Changes to a nanobody modelled against SdhE

The target was the FAD assembly factor SdhE from Cocleimonas.

Target sequence: MKDTPEYSKLRWHCRRGVKELDVVFCEFLENHYPTADEETQQGFKELLDIEDPILLSLLMNYHTTDNELHNRIMVKLRDLF

Starting nanobody, numbered sequentially along the chain: QVQLQESGGGLVQAGGSLTLSCAVSGLTDDIYVMGWFRQAPGKEREFVAAISLLFDPTYYTDSVKGRFTISRDNAKNTVFLQMNSLKPEDTAVYYCAASKVLKVEGLRNPANVDYWGQGTQVTVSS

Predicted complex (target, then binder):
Amino acid sequence: MKDTPEYSKLRWHCRRGVKELDVVFCEFLENHYPTADEETQQGFKELLDIEDPILLSLLMNYHTTDNELHNRIMVKLRDLF
Amino acid sequence: QVQLQESGGGLVQAGGSLTLSCAVSGLTDDIYVMGWFRQAPGKEREFVAAISLLFDPTYYTDSVKGRFTISRDNAKNTVFLQMNSLKPEDTAVYYCAASKVLKVEGLRNPANVDYWGQGTQVTVSS
Repeated sequence: MKDTPEYSKLRWHCRRGVKELDVVFCEFLENHYPTADEETQQGFKELLDIEDPILLSLLMNYHTTDNELHNRIMVKLRDLF
Repeated sequence: QVQLQESGGGLVQAGGSLTLSCAVSGLTDDIYVMGWFRQAPGKEREFVAAISLLFDPTYYTDSVKGRFTISRDNAKNTVFLQMNSLKPEDTAVYYCAASKVLKVEGLRNPANVDYWGQGTQVTVSS
């Protein structure tokens, strides 16, 4: 998986230029994503499309969404730090 | 080179309060967690509290929960330990610690500490 073009594209998307996002999303991509189920992998990819200020607010638990899958993945992301 | 300098220790009566400070110089991008340990005479160094430098989640040993608060000042690279309702059993040398572990709870294992301060004495009299 890690040697595929698809995985390399995800690696690029995780490097957002905001240290807090870079560290947390890259950690998940490298150490948790490869063994996650397909639903979790898809939800993670969807989270990468969310703009940085909203994503930071979600990680800090200032906001929730009505997307249950995204909320579950955010719990996993917050547990990394 | 990362250097940690504690200050704010001293003698205080039981029930009193102290604030410890840890000034950090030479901090590198891969230090994610800082915190405090303490060592009473004749005892091993024990974990007290930790704070993540990413999003400020905190973690405390059970004996200090509700009494101690760890915080930081990003602008000055300083970590604080506010100690309230102090007891004689809180008497110890307090050490600032910095770690490359990502998860804040990981600091409770002293083997994960990458940099130690020199310590500041806190003495709580009856």

All structures and binding effects here were computed, and however plausible, none was measured.

The first variant carried L54Y in CDR2, and computed binding went down sharply from the starting template. The nanobody's Leu54 had rested against Glu20 and Val23 on a target helix. With tyrosine, the complex could not be modelled reliably, perhaps because the loop as it then stood could not accommodate the ring.

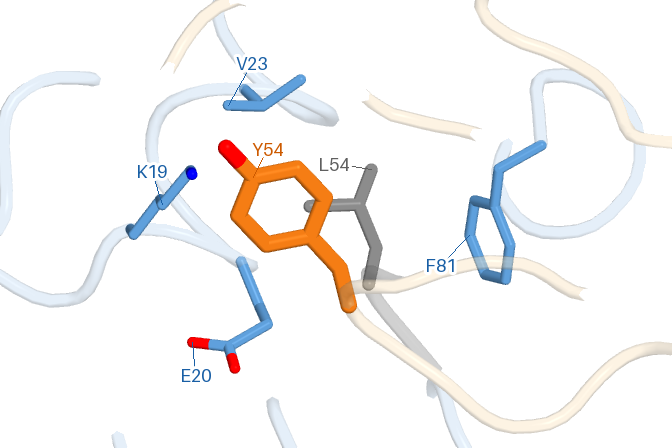
L54Y overlaid on the template's pose near Lys19, Glu20, Val23 and Phe81, with the old side chain gray, the new one orange and target residues blue. The close-ups each come from a single predicted structure, whose polar contacts are dashed; the text follows the consensus of the predictions, so the two can differ.

With Y32K+F55N, predicted affinity decreased greatly. Tyr32 in CDR1 had touched the target's Val23, while Phe55 in CDR2 had lain against its Glu20, Leu56, Leu59, Met60 and Phe81. No dependable binding geometry remained. Polar side chains probably suited this largely hydrophobic surface poorly, though the two changes could not be separated.

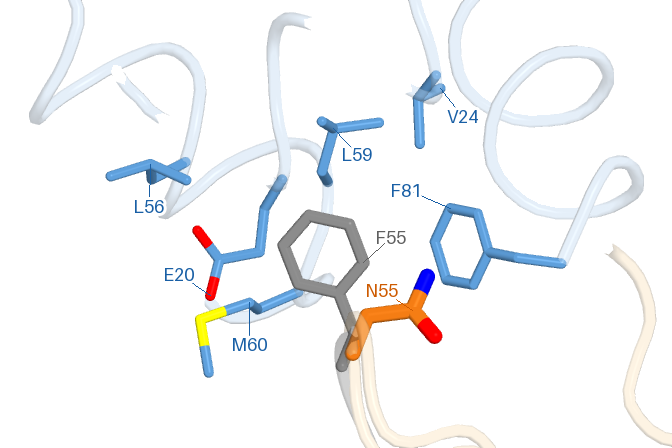
F55N overlaid on the template's pose near the target's Glu20, Val24, Leu56, Leu59, Met60 and Phe81.

F55W sent computed binding far down. Tryptophan kept the aromatic character of Phe55, but its placement was uncertain. The bulkier indole may not have fitted the patch around the target's Met60 and Phe81 in this template.

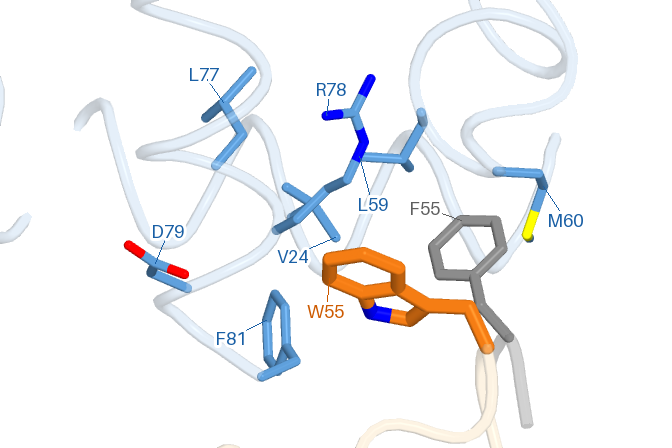
F55W with the target's Val24, Leu59, Met60, Leu77, Arg78, Asp79 and Phe81.

L54N brought a large decrease in predicted affinity, and no credible complex formed. The small polar amide was presumably a poor substitute for leucine against the target's Val23 and the carbon chain of Glu20.

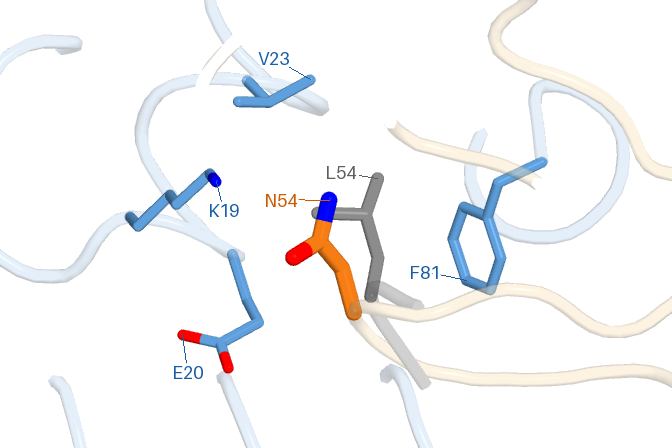
L54N overlaid on the template's pose near the target's Lys19, Glu20, Val23 and Phe81.

After D56P in CDR2, computed binding went up. Asp56 had made no consistent contact, whereas Pro56 sat against the target's Met60. Proline removed a charge beside a hydrophobic residue and may also have stiffened the loop. Elsewhere, the nanobody's Lys103 reached the target's Phe81, and Phe55 lost touch with Leu59. This variant became the template.

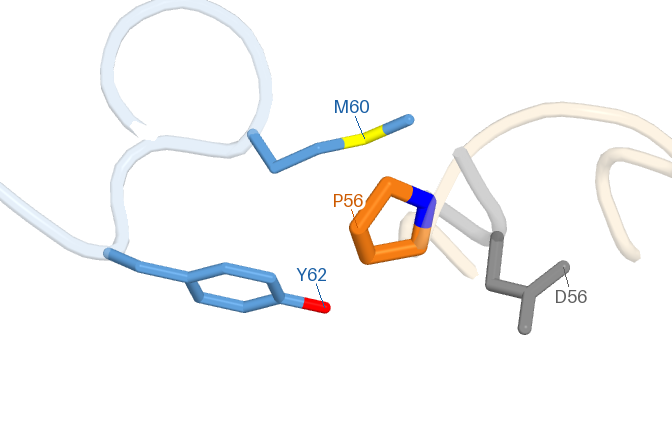
D56P with the target's Met60 and Tyr62.

F55W, now alongside Pro56, decreased predicted affinity steeply. Phe55 had been nestled among the target's Glu20, Val24, Met60 and Phe81, and the tryptophan variant had no trustworthy pose. Proline alone was apparently not enough to make the larger ring acceptable.

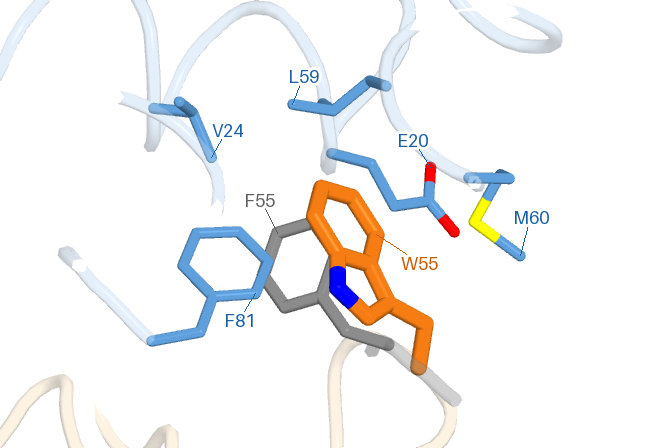
F55W with the target's Glu20, Val24, Leu59, Met60 and Phe81.

For L102Y+K103M in CDR3, computed binding went down heavily. Leu102 had packed against the target's Val23, Leu80 and Phe81. Lys103 had touched Phe81 and held Asp79 through a salt bridge and a hydrogen bond to its backbone. The variant could not be placed with confidence. Methionine can make neither side-chain bond, and tyrosine may have crowded the leucine's site, so either change could have been responsible.

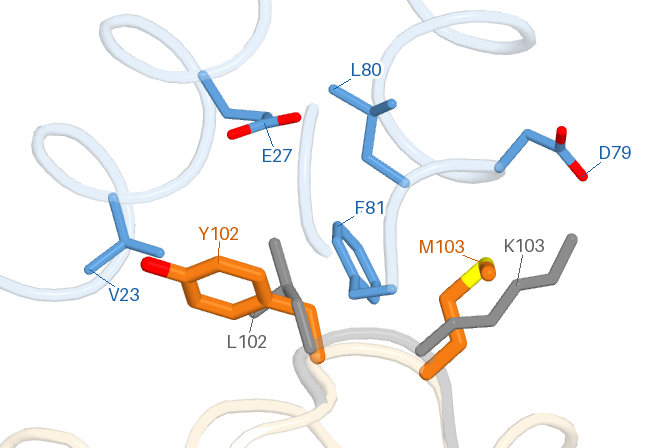
L102Y+K103M overlaid on the template's pose near the target's Val23, Glu27, Asp79, Leu80 and Phe81.

Predicted affinity increased with L54Y+V104I. In this template Leu54 had touched only the target's Lys19, and Tyr54 extended to Glu20 as well, plausibly laying its ring along their carbon chains. In CDR3, Val104 had shared a backbone hydrogen bond with the target's Phe81, which Ile104 merely grazed. Phe55 picked up Val23, and Lys103 shifted its packing from Phe81 to Leu80. Neither change could be credited alone, but the earlier result for L54Y suggested that tyrosine depended on Pro56, Ile104 or both. Both changes joined the template.

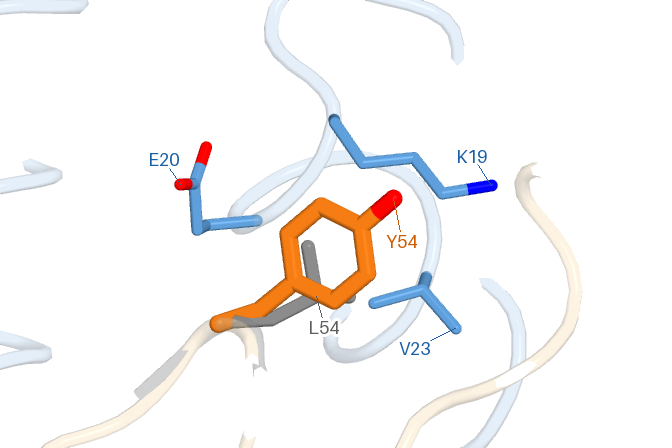
L54Y with the target's Lys19, Glu20 and Val23.

E105W in CDR3 drove computed binding far down, leaving the docking unresolved. Glu105 had only brushed the target's Phe81, so its direct contacts did not explain a loss of this size.

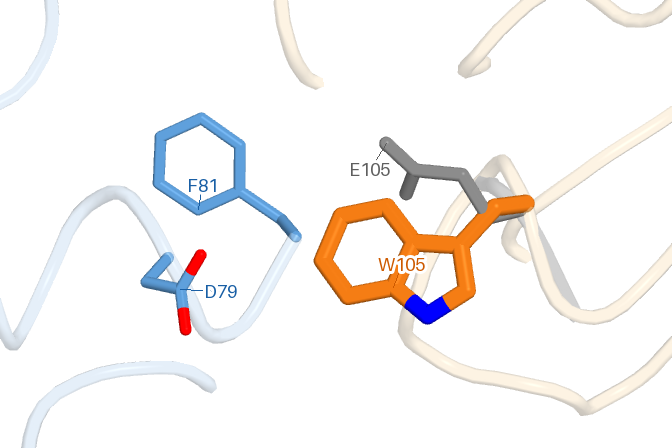
E105W overlaid on the template's pose near the target's Asp79 and Phe81.

Y32L+F55L decreased predicted affinity markedly. Leu32 hardly reached the target's Val23, where tyrosine had packed. Leu55 kept Val24, Met60 and Phe81 and added Leu59, but gave up Glu20 and Val23. Leu102 also lost Val23, and Lys103 lost Leu80. Together, the smaller side chains seemed to leave Val23 poorly covered despite being hydrophobic.

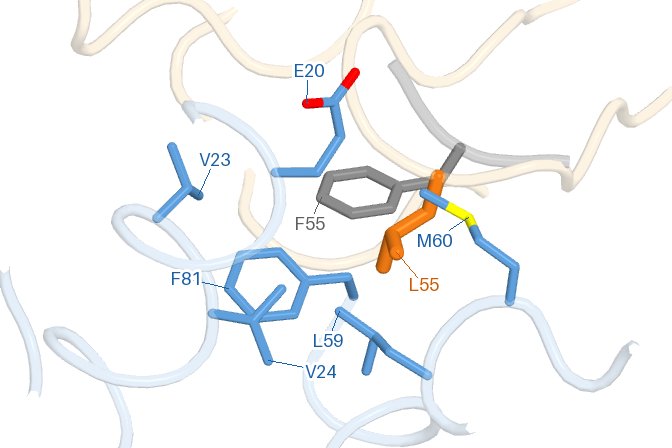
F55L with the target's Glu20, Val23, Val24, Leu59, Met60 and Phe81.

With F55W on the template holding Tyr54, Pro56 and Ile104, computed binding went up. Trp55 retained the packing of Phe55 against the target's Glu20, Val23, Val24, Met60 and Phe81. It added a hydrogen bond to the backbone of Glu20, something an indole NH can offer and a phenyl ring cannot. Since this change had lowered the prediction twice before, Tyr54 or Ile104 had probably altered the fit in its favor. Trp55 was carried forward.

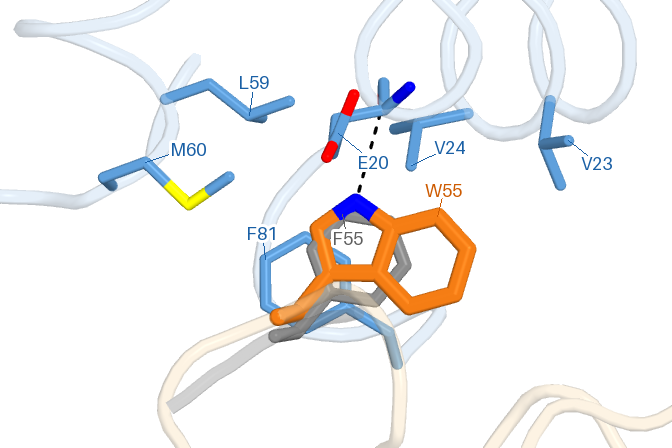
F55W with the target's Glu20, Val23, Val24, Leu59, Met60 and Phe81.

A large decrease in predicted affinity followed Y32S. No convincing pose was found, and serine was probably too short to replace the tyrosine ring against the target's Val23.

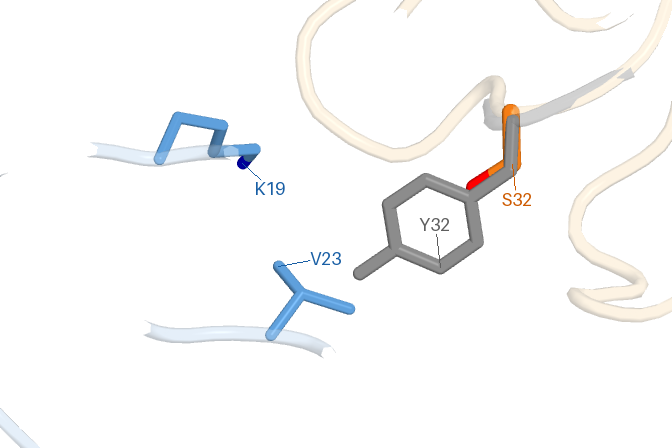
Y32S overlaid on the template's pose near the target's Lys19 and Val23.

Y32W made computed binding go down sharply, again without a reliable complex. Being aromatic was therefore insufficient here, and the site beside the target's Val23 appeared to need something close to tyrosine's size and shape.

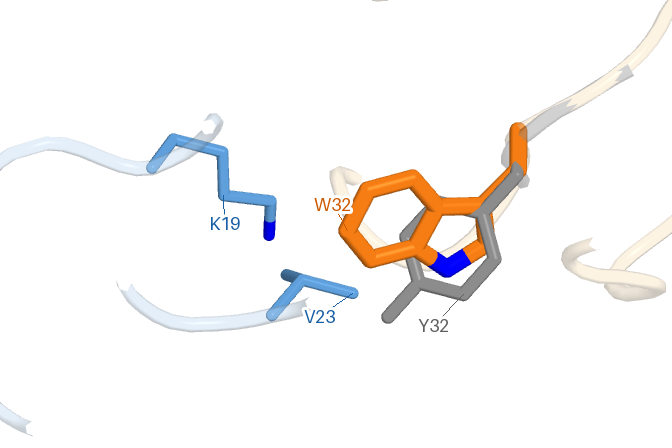
Y32W overlaid on the template's pose near the target's Lys19 and Val23.

With E105L, predicted affinity decreased greatly and the binding arrangement became uncertain. The faint contact of Glu105 with the target's Phe81 offered no explanation. As both leucine and tryptophan fared poorly, the glutamate may have supported the shape of CDR3 or a useful charge balance.

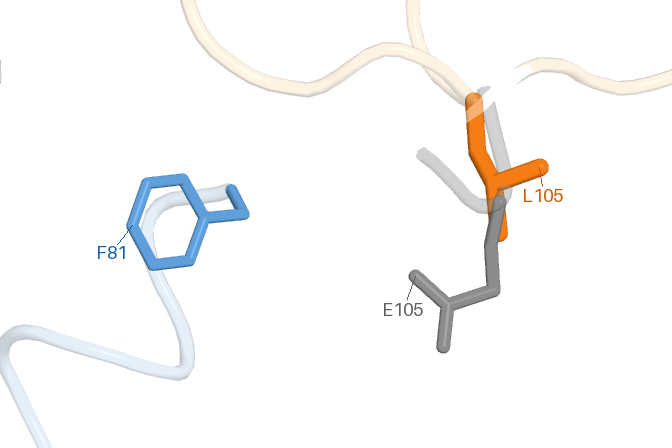
E105L with the target's Phe81.

Computed binding went far down for Y32R+L102M. Tyr32 and Leu102 had both leaned on the target's Val23, with Leu102 also reaching Glu27, Leu80 and Phe81. The variant had no dependable pose. Arginine brought a positive charge near the target's Lys19, and methionine was more flexible than leucine, but their effects were not distinguished.

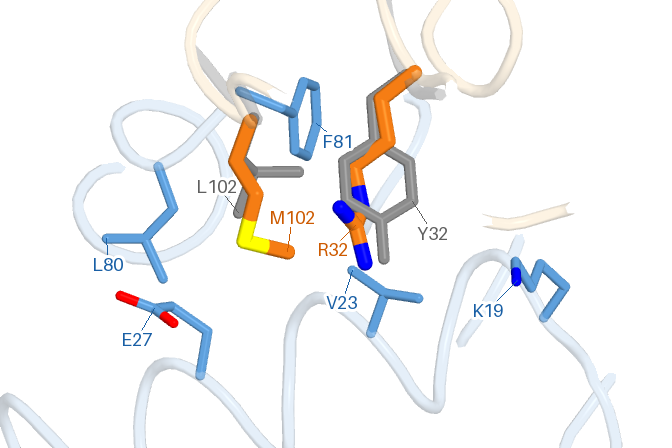
Y32R+L102M overlaid on the template's pose near the target's Lys19, Val23, Glu27, Leu80 and Phe81.

Y54I+W55F produced a steep decrease in predicted affinity. Ile54 still touched the target's Lys19 and Glu20, but Phe55 lacked both the hydrogen bond to Glu20 and the contact with Val23. The nanobody's Asp29 also lost a salt bridge to Lys19, and Pro57 came away from Phe81. The Tyr54 and Trp55 pair may thus have helped position residues beyond itself.

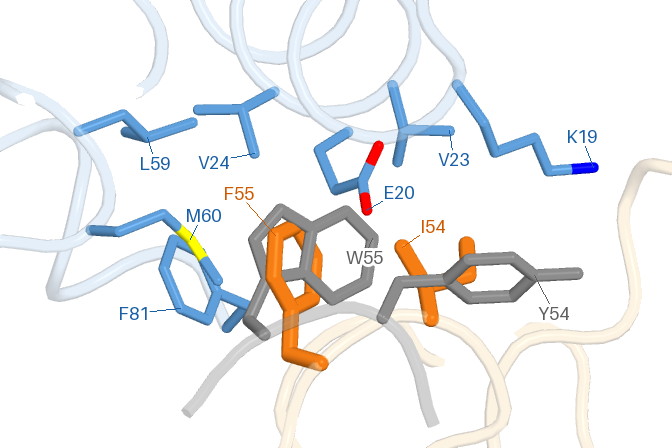
Y54I+W55F with the target's Lys19, Glu20, Val23, Val24, Leu59, Met60 and Phe81.

After P57Q in CDR2, computed binding went down a long way, and the complex could not be modelled reliably. Pro57 had rested on the target's Phe81. Glutamine probably sacrificed both a compact nonpolar contact and a restraint on the loop.

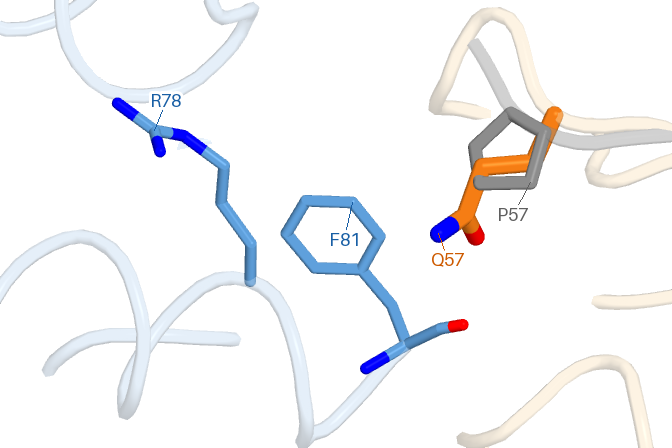
P57Q overlaid on the template's pose near the target's Arg78 and Phe81.

Y32D+P56V decreased predicted affinity severely, with no credible placement. Tyr32 had covered the target's Val23 and Pro56 its Met60. Aspartate put a charge beside a hydrophobic residue, while valine freed the backbone. Other replacements of Tyr32 had been costly on their own, so this said little about valine.

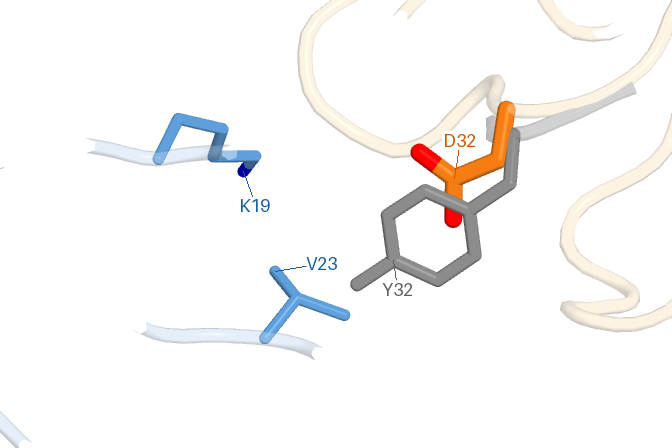
Y32D overlaid on the template's pose near the target's Lys19 and Val23.

With P57M, computed binding went down, though less than with glutamine. Met57 still packed against the target's Phe81. A nonpolar side chain seemed to preserve that contact, and the loss may have reflected proline's rigidity or shape.

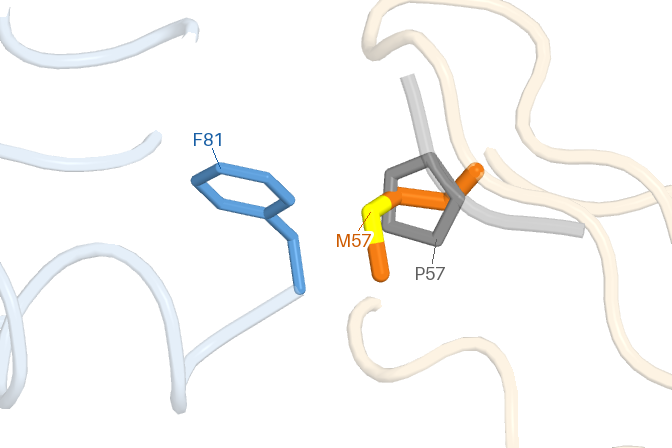
P57M with the target's Phe81.

The best design was the last template, carrying L54Y+F55W+D56P+V104I. Its predicted affinity was far above that of the starting nanobody, and its interface was modelled with confidence.

Final sequence: QVQLQESGGGLVQAGGSLTLSCAVSGLTDDIYVMGWFRQAPGKEREFVAAISLYWPPTYYTDSVKGRFTISRDNAKNTVFLQMNSLKPEDTAVYYCAASKVLKIEGLRNPANVDYWGQGTQVTVSS

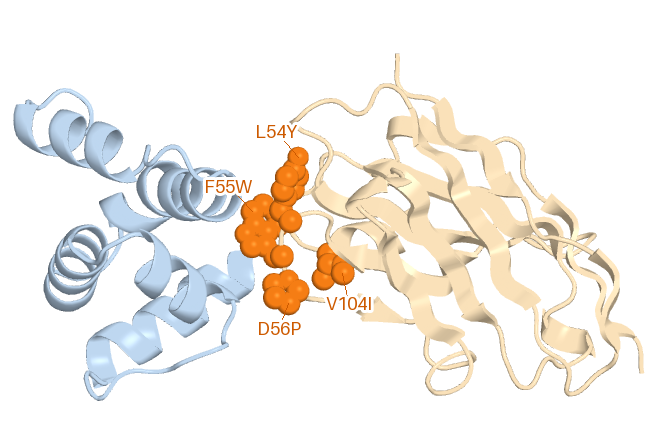
The final complex, with the target pale blue, the nanobody pale orange and side chains that differ from the start as orange spheres.

The predictions favored a binder that covered the target's hydrophobic Val23, Val24, Met60, Leu80 and Phe81 and made polar bonds to the residues around them. In CDR2, that meant tyrosine at 54 along Lys19 and Glu20, tryptophan at 55 filling the hydrophobic patch and bonding to the Glu20 backbone, and prolines at 56 and 57 against Met60 and Phe81. In CDR1, Asp29 paired with Lys19, and position 32 favored tyrosine against Val23. In CDR3, the preferred design had a branched hydrophobic Leu102 against Val23, Glu27, Leu80 and Phe81, a positive Lys103 paired with Asp79, and Ile104 bonded backbone to backbone with Phe81, although these residues were never varied singly.

The predictions argued against replacing Tyr32, putting small polar residues at 54 or 55, giving up either proline, or making Glu105 hydrophobic. They also favored the larger aromatics only in context: Tyr54 was accepted with Pro56 and Ile104 present, and Trp55 only once all three were in place.